Student: The target is an AsnC family transcriptional regulator from Marinovum, possibly just one domain of it.

Target sequence: MTTCVFVQLRCKPGTTYKVAEEIVLREIHSELYSTSGDFDLMLKLYIPESEDVGKYINDHLLDIAGIERSRTTLTFKAF

Starting nanobody: DVQLVESGGGLVQPGGSLRLSCAASESISRFLYVAWYRQGPGEQRELVAVIFSNGRTTYADSVKGRFTISRDNAKNMVYLLMSNLRPEDTAVYYCNREGVTPWGQGTQVTVSS

Tutor: All structures and binding outcomes here are computed, and none has been tested by experiment.

Student: Numbering each chain sequentially, what does the nanobody mutation R97S do? Arg97, in CDR3, only grazes the target's Tyr33.

Tutor: The candidate ranks far lower. Ser97 has no lasting contact with the target. So small a loss hardly explains the result, though arginine may help hold CDR3 in shape.

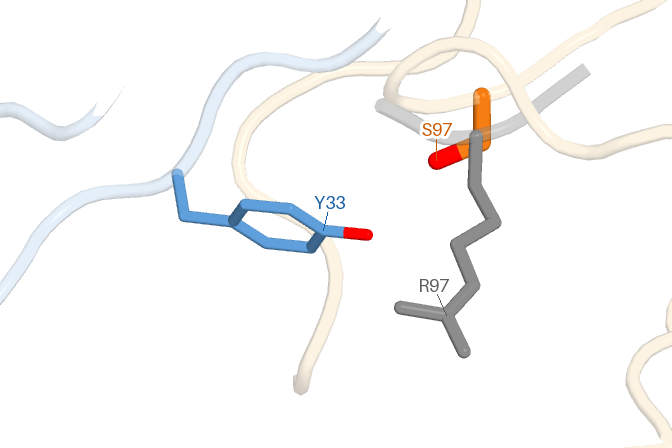
R97S beside the target's Tyr33, with the old side chain in gray, the new one in orange and target residues in blue. Dashes in these pictures mark polar contacts in a single prediction; some don't hold up in repeat predictions, and the text doesn't count them.

Student: What about V50P? Val50, in CDR2, rests against Val24 on the target's helix.

Tutor: It is predicted to bind much worse, and the model cannot place it with confidence. Proline lacks a backbone NH and restricts the chain's geometry, so it may distort the strand that supports CDR2.

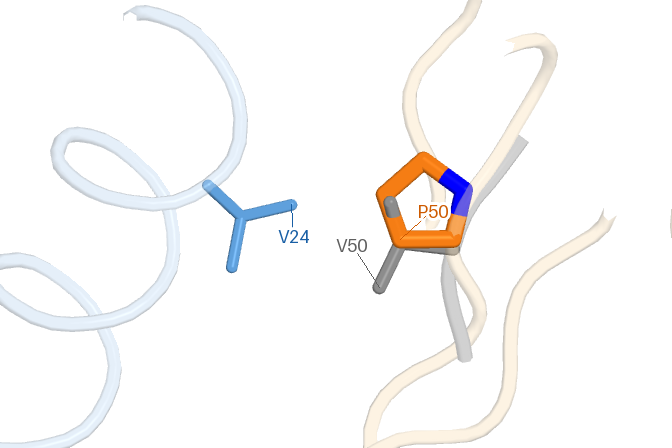
V50P shown with the target's Val24.

Student: In CDR1, the nanobody's Leu32 touches the target's Tyr17, Leu32 and Tyr33. How does L32F fare?

Tutor: Computed binding goes up, and this becomes the parent sequence. Phe32 keeps those partners and also reaches the target's Ala20, Ser34 and Leu41. The broad ring probably fills the largely hydrophobic space between helix and sheet more completely than leucine does.

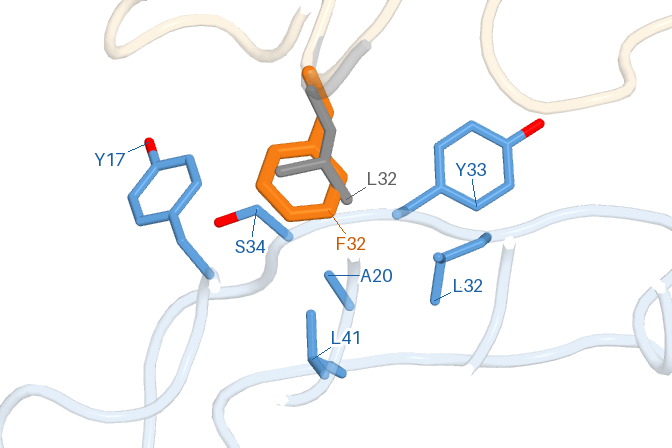
L32F among the target's Tyr17, Ala20, Leu32, Tyr33, Ser34 and Leu41.

Student: And S53D/V100A? Ser53 in CDR2 hydrogen-bonds to the target's Tyr17, while Val100 in CDR3 lies against the target's Tyr33.

Tutor: The pair ranks higher, so both mutations join the parent sequence. Asp53 retains the hydrogen bond and now also nestles against Tyr17, whereas Ala100 only brushes the target's Glu31 and Tyr33. A carboxylate is a good acceptor for a tyrosine hydroxyl, which may help, but neither mutation can be credited separately.

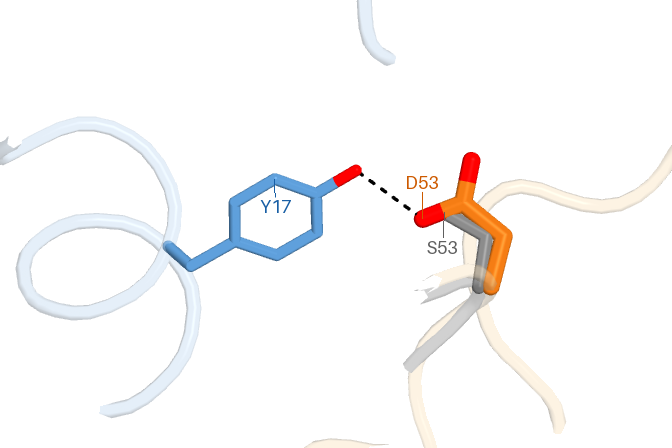
The S53D mutation with the target's Tyr17.

Student: Phe52 in CDR2 covers Tyr17, Ala20 and Glu21 on the target's helix. What happens with F52L?

Tutor: That is expected to reduce affinity sharply. Leu52 holds on to Tyr17 but loses Ala20 and Glu21. Although still hydrophobic, leucine seems too small to span this stretch of helix as a flat ring can.

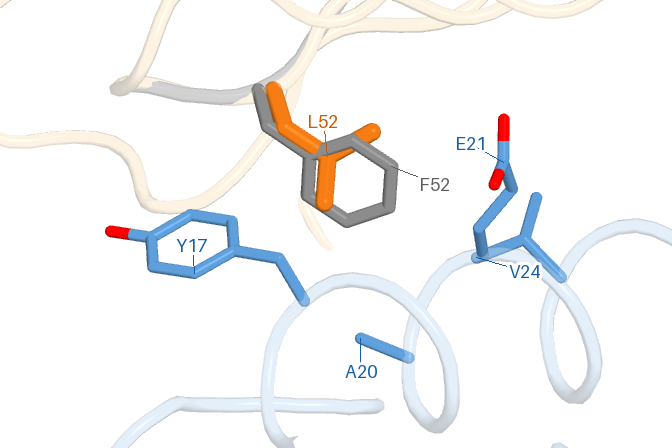
F52L with the target's Tyr17, Ala20, Glu21 and Val24.

Student: Nearby, the nanobody's Asn54 leans on the target's Tyr17. What does N54G give?

Tutor: A candidate that ranks far below the parent sequence. Gly54 makes no stable contact, and the nanobody shifts. Its Phe32, Val50 and Phe52 pick up the helix residues Glu21, Leu25 and Val24, respectively, but Phe32 leaves the target's strand at Leu32, Tyr33 and Ser34. Glycine may loosen the loop, and the added helix contacts apparently cannot replace the hold on the strand.

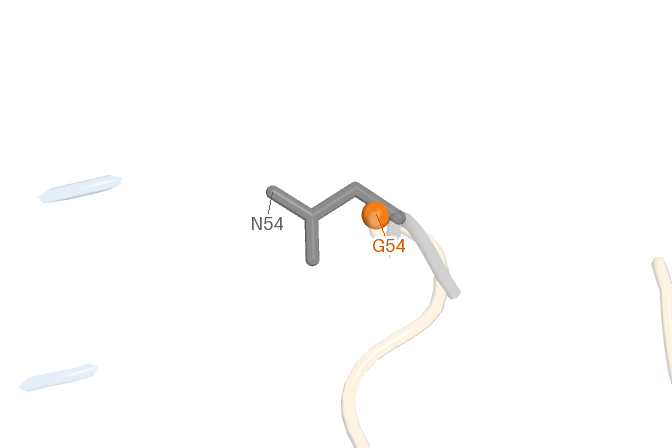
N54G, with the old binder laid onto the new pose and no target residue close enough to draw.

Student: Glu98 in CDR3 forms a backbone-to-backbone hydrogen bond with the target's Leu32 and sits against the target's Tyr33. How does E98D compare?

Tutor: Computed binding is essentially unchanged, and the parent sequence keeps Glu98. Asp98 makes the same interactions. The hydrogen bond belongs to the main chain, so a slightly shorter side chain with the same charge can plausibly leave it undisturbed.

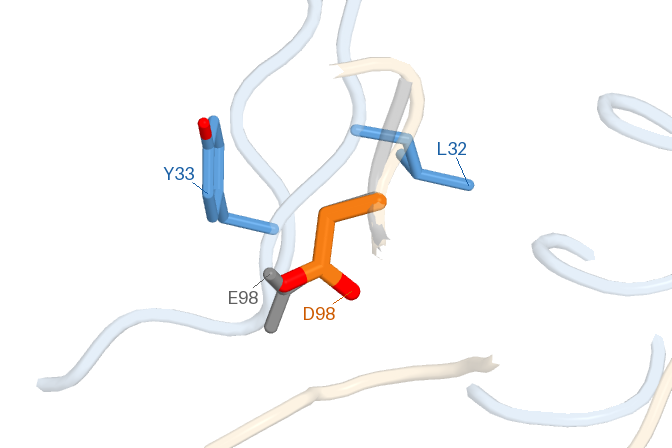
E98D alongside the target's Leu32 and Tyr33.

Student: Its neighbor Gly99 has only glancing contact with the target's Ser30 and Glu31. What about G99H?

Tutor: Predicted binding falls steeply. His99 lies against the target's Tyr33, so a new contact is no guarantee of a gain. The loop may need glycine's unusual backbone freedom, or its small size, to run close to the target's strand.

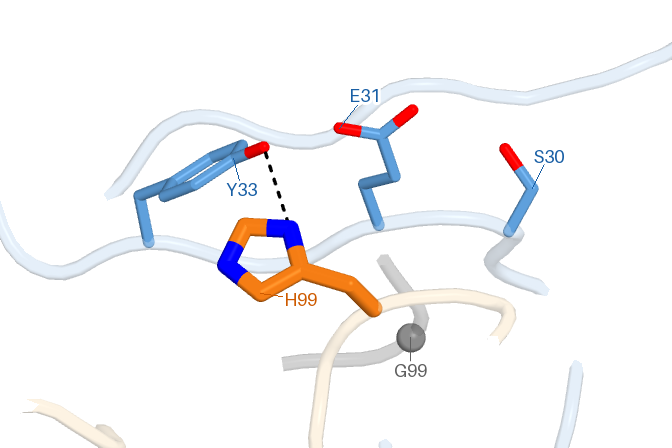
G99H with the target's Ser30, Glu31 and Tyr33.

Student: Suppose the mutation is E98K, replacing the glutamate that meets the target's Leu32 backbone and Tyr33 ring.

Tutor: That candidate ranks much lower. Lys98 loses both interactions, instead hydrogen-bonding to the backbone of the target's Glu27 and His29 and touching His29. The nanobody shifts as it does with N54G, gaining helix contacts while Phe32 comes off the strand. The long, positive side chain may draw CDR3 toward that target loop and away from its backbone pairing.

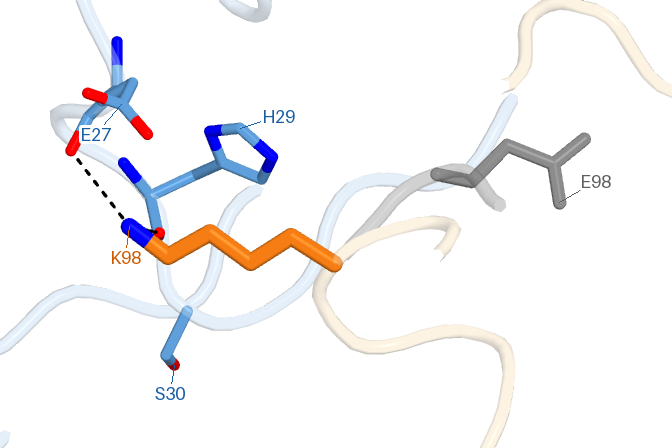
E98K with the target's Glu27, His29 and Ser30, the old binder laid onto the new pose.

Student: The nanobody's own Tyr33, in CDR1, contacts the target's Val24 and Leu32 and hydrogen-bonds to its His29. What does Y33L do?

Tutor: It is predicted to bind far worse. Leu33 only skims the target's Val24 and Leu32, the hydrogen bond disappears, and the nanobody's Thr58 loses touch with the target's Leu25. Tyrosine probably suits this spot because its ring covers hydrophobic residues while its hydroxyl can reach a polar partner.

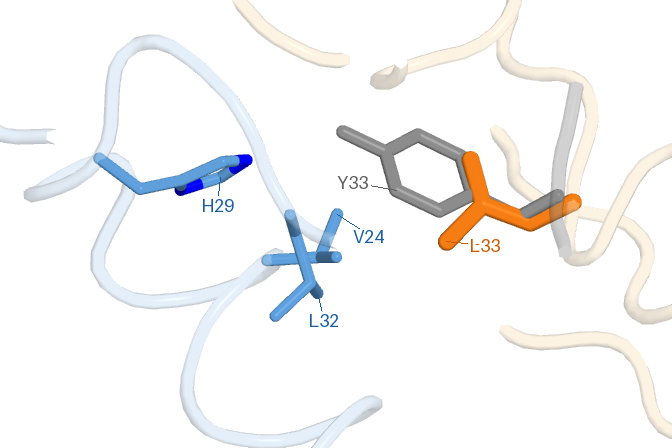
Y33L with the target's Val24, His29 and Leu32.

Student: What of F52W/A100V? Phe52 spans the target's Tyr17, Ala20 and Glu21, and Ala100 is just within reach of its Glu31 and Tyr33.

Tutor: It ranks about level with the parent sequence, which stays as it is. Trp52 keeps the helix contacts and adds Val24, but the nanobody's Val50 loses that same residue. Val100 settles against the target's Tyr33. The larger ring may simply take over a neighbor's job, though opposing effects of the two mutations could also cancel.

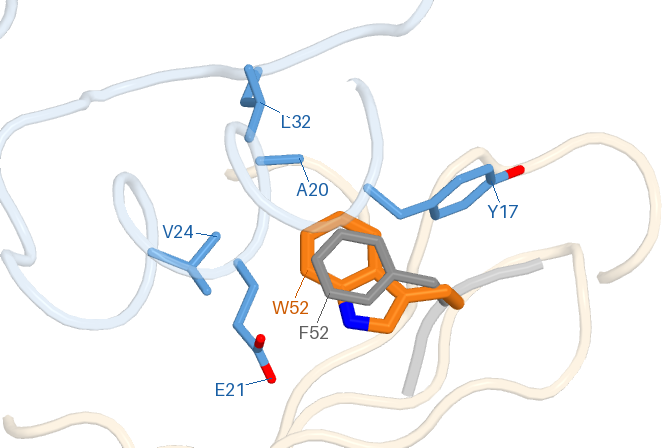
The F52W mutation with the target's Tyr17, Ala20, Glu21, Val24 and Leu32.

Student: Consider F32Y/R56P. Phe32 sits between the target's helix and sheet, and Arg56 in CDR2 touches the target's Tyr17 and forms a salt bridge with its Glu21.

Tutor: Computed binding drops a long way. Tyr32 keeps most of the phenylalanine's partners but loses the target's Leu32, and Pro56 makes no lasting contact. The missing salt bridge, a backbone strained by proline or a hydroxyl in a hydrophobic space could each be responsible. This candidate cannot separate them.

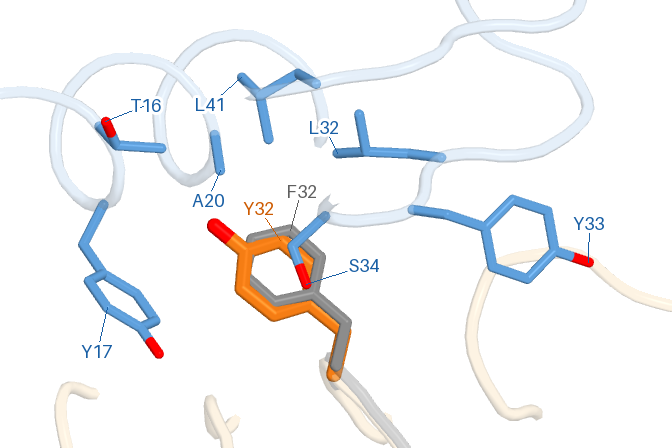
The F32Y mutation among the target's Thr16, Tyr17, Ala20, Leu32, Tyr33, Ser34 and Leu41.

Student: How about N54K, at the asparagine resting on the target's Tyr17?

Tutor: A large reduction in affinity is expected. Lys54 still touches Tyr17, so the contacts do not explain it. Since glycine also fares poorly here, asparagine's compact polar side chain may help shape the CDR2 turn.

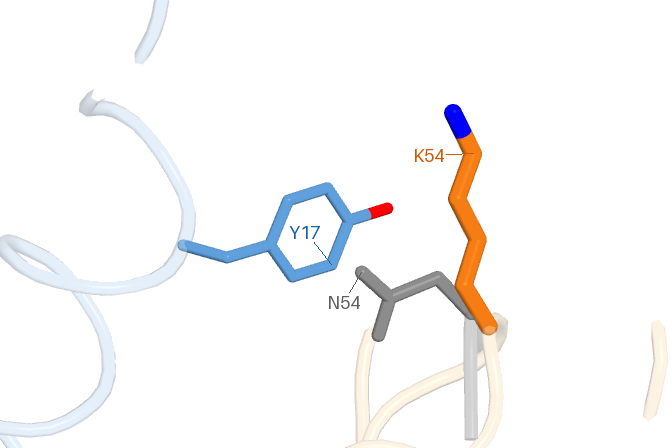
N54K next to the target's Tyr17.

Student: Thr58 in CDR2 hydrogen-bonds to the target's Glu21 and lies against both Glu21 and Leu25. What is the outcome of T58A?

Tutor: The mutation is expected to enhance affinity, and it enters the parent sequence. Ala58 gives up the hydrogen bond yet still touches both residues. Perhaps that bond barely repays the cost of stripping water from the hydroxyl, and a small nonpolar group fits more comfortably beside Leu25.

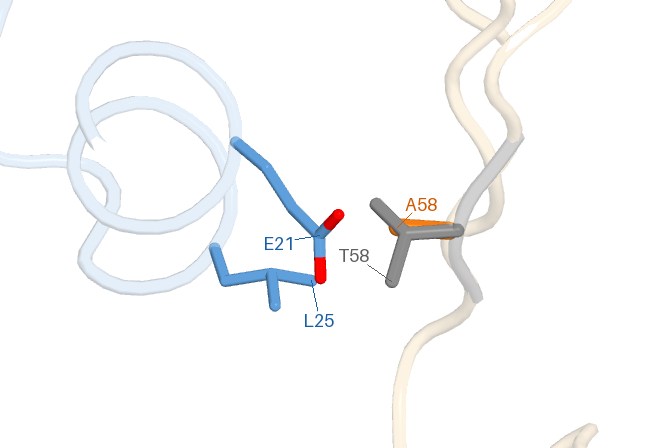
T58A with the target's Glu21 and Leu25.

Student: And A100L, where the alanine lightly touches the target's Glu31 and Tyr33?

Tutor: This one ranks lower. Leu100 presses against Glu31, while the nanobody's Glu98 loses contact with the target's Tyr33. Leucine's extra reach may nudge CDR3 out of position, and a hydrophobic group gains little beside a charged glutamate.

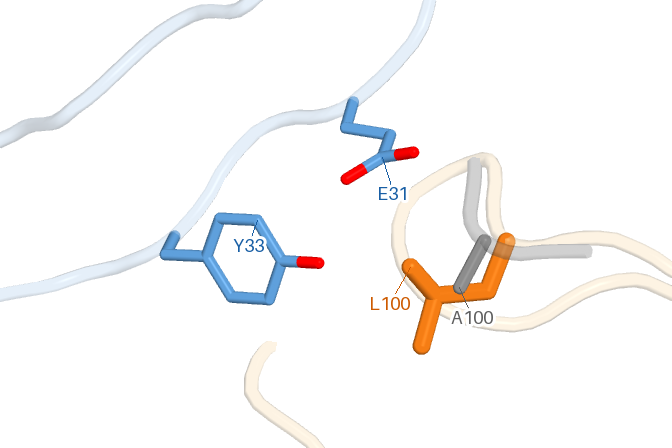
A100L with the target's Glu31 and Tyr33.

Student: What does Y33G do? It removes the nanobody side chain that meets the target's Val24, Leu32 and His29.

Tutor: Computed binding goes down heavily. Gly33 has no stable contact, and Glu98 loses the target's Tyr33. The nanobody's Phe52 gains the target's Val24 and Ala100 moves against its Glu31, but these seem poor compensation. As with leucine, the likely cost is losing the ring and hydrogen bond together.

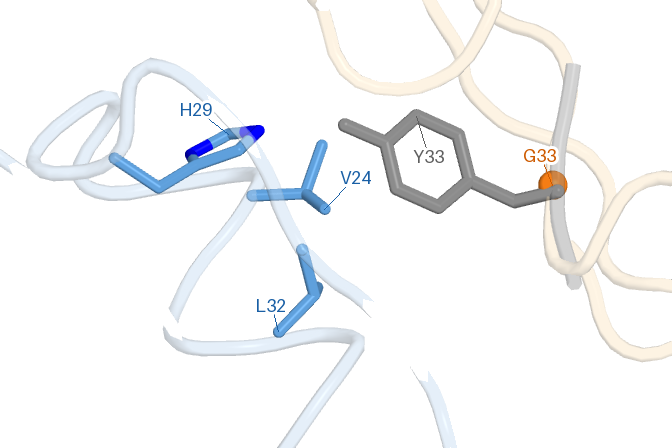
Y33G with the target's Val24, His29 and Leu32.

Student: And E98Y, in place of the glutamate that pairs with the target's Leu32 backbone and touches its Tyr33?

Tutor: The candidate is predicted to bind much worse. Tyr98 lies against the target's His29 and Ser30, and the backbone hydrogen bond is gone. Aspartate preserves that bond while lysine and tyrosine both lose it, suggesting that a modestly sized acidic residue keeps CDR3 aligned with the strand.

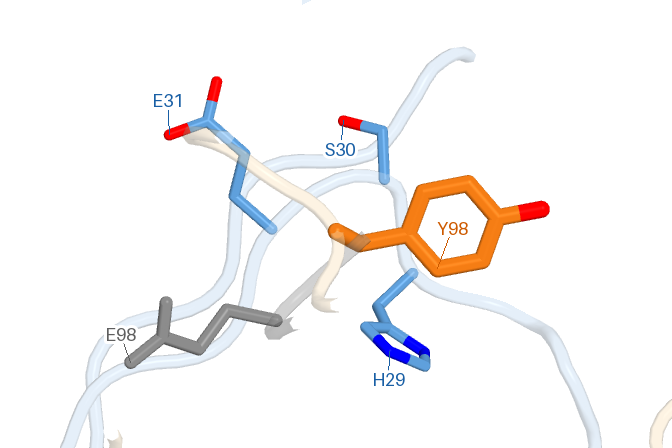
E98Y with the target's His29, Ser30 and Glu31, the old binder laid onto the new pose.

Student: Which design comes out best overall?

Tutor: The one carrying L32F/S53D/T58A/V100A. It ranks far higher than the starting nanobody, and its interface is predicted with confidence.

Final sequence: DVQLVESGGGLVQPGGSLRLSCAASESISRFFYVAWYRQGPGEQRELVAVIFDNGRTAYADSVKGRFTISRDNAKNMVYLLMSNLRPEDTAVYYCNREGATPWGQGTQVTVSS

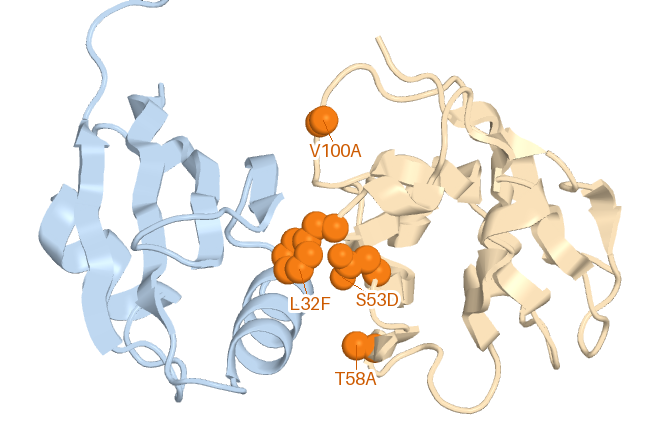
The whole final complex, with the target in pale blue, the binder in pale orange and side chains that differ from the start as orange spheres.

Student: So what does this target want from a binder?

Tutor: The predictions favor holding its helix and neighboring strand together, largely with aromatic side chains. On the nanobody, that means phenylalanine at 32 between helix and sheet, tyrosine at 33 for both packing and a hydrogen bond to the target's His29, and a broad ring at 52 over the helix. The nanobody's Val50 and framework Leu47 add hydrophobic cover around the target's Val24.

Around that core, the favored design has Asp53 and Asn54 at the target's Tyr17, Arg56 paired with the target's Glu21, and a small alanine at 58. In CDR3, the predictions favor keeping Arg97 and Gly99, an acidic residue at 98 that preserves the backbone bond to the target's Leu32, and a small residue at 100.

They disfavor shrinking the aromatic residues, putting proline at 50, replacing Asn54 with glycine or lysine, and adding bulk at 98 through 100. New contacts are a poor trade in these models when they come at the expense of the hold on the target's strand.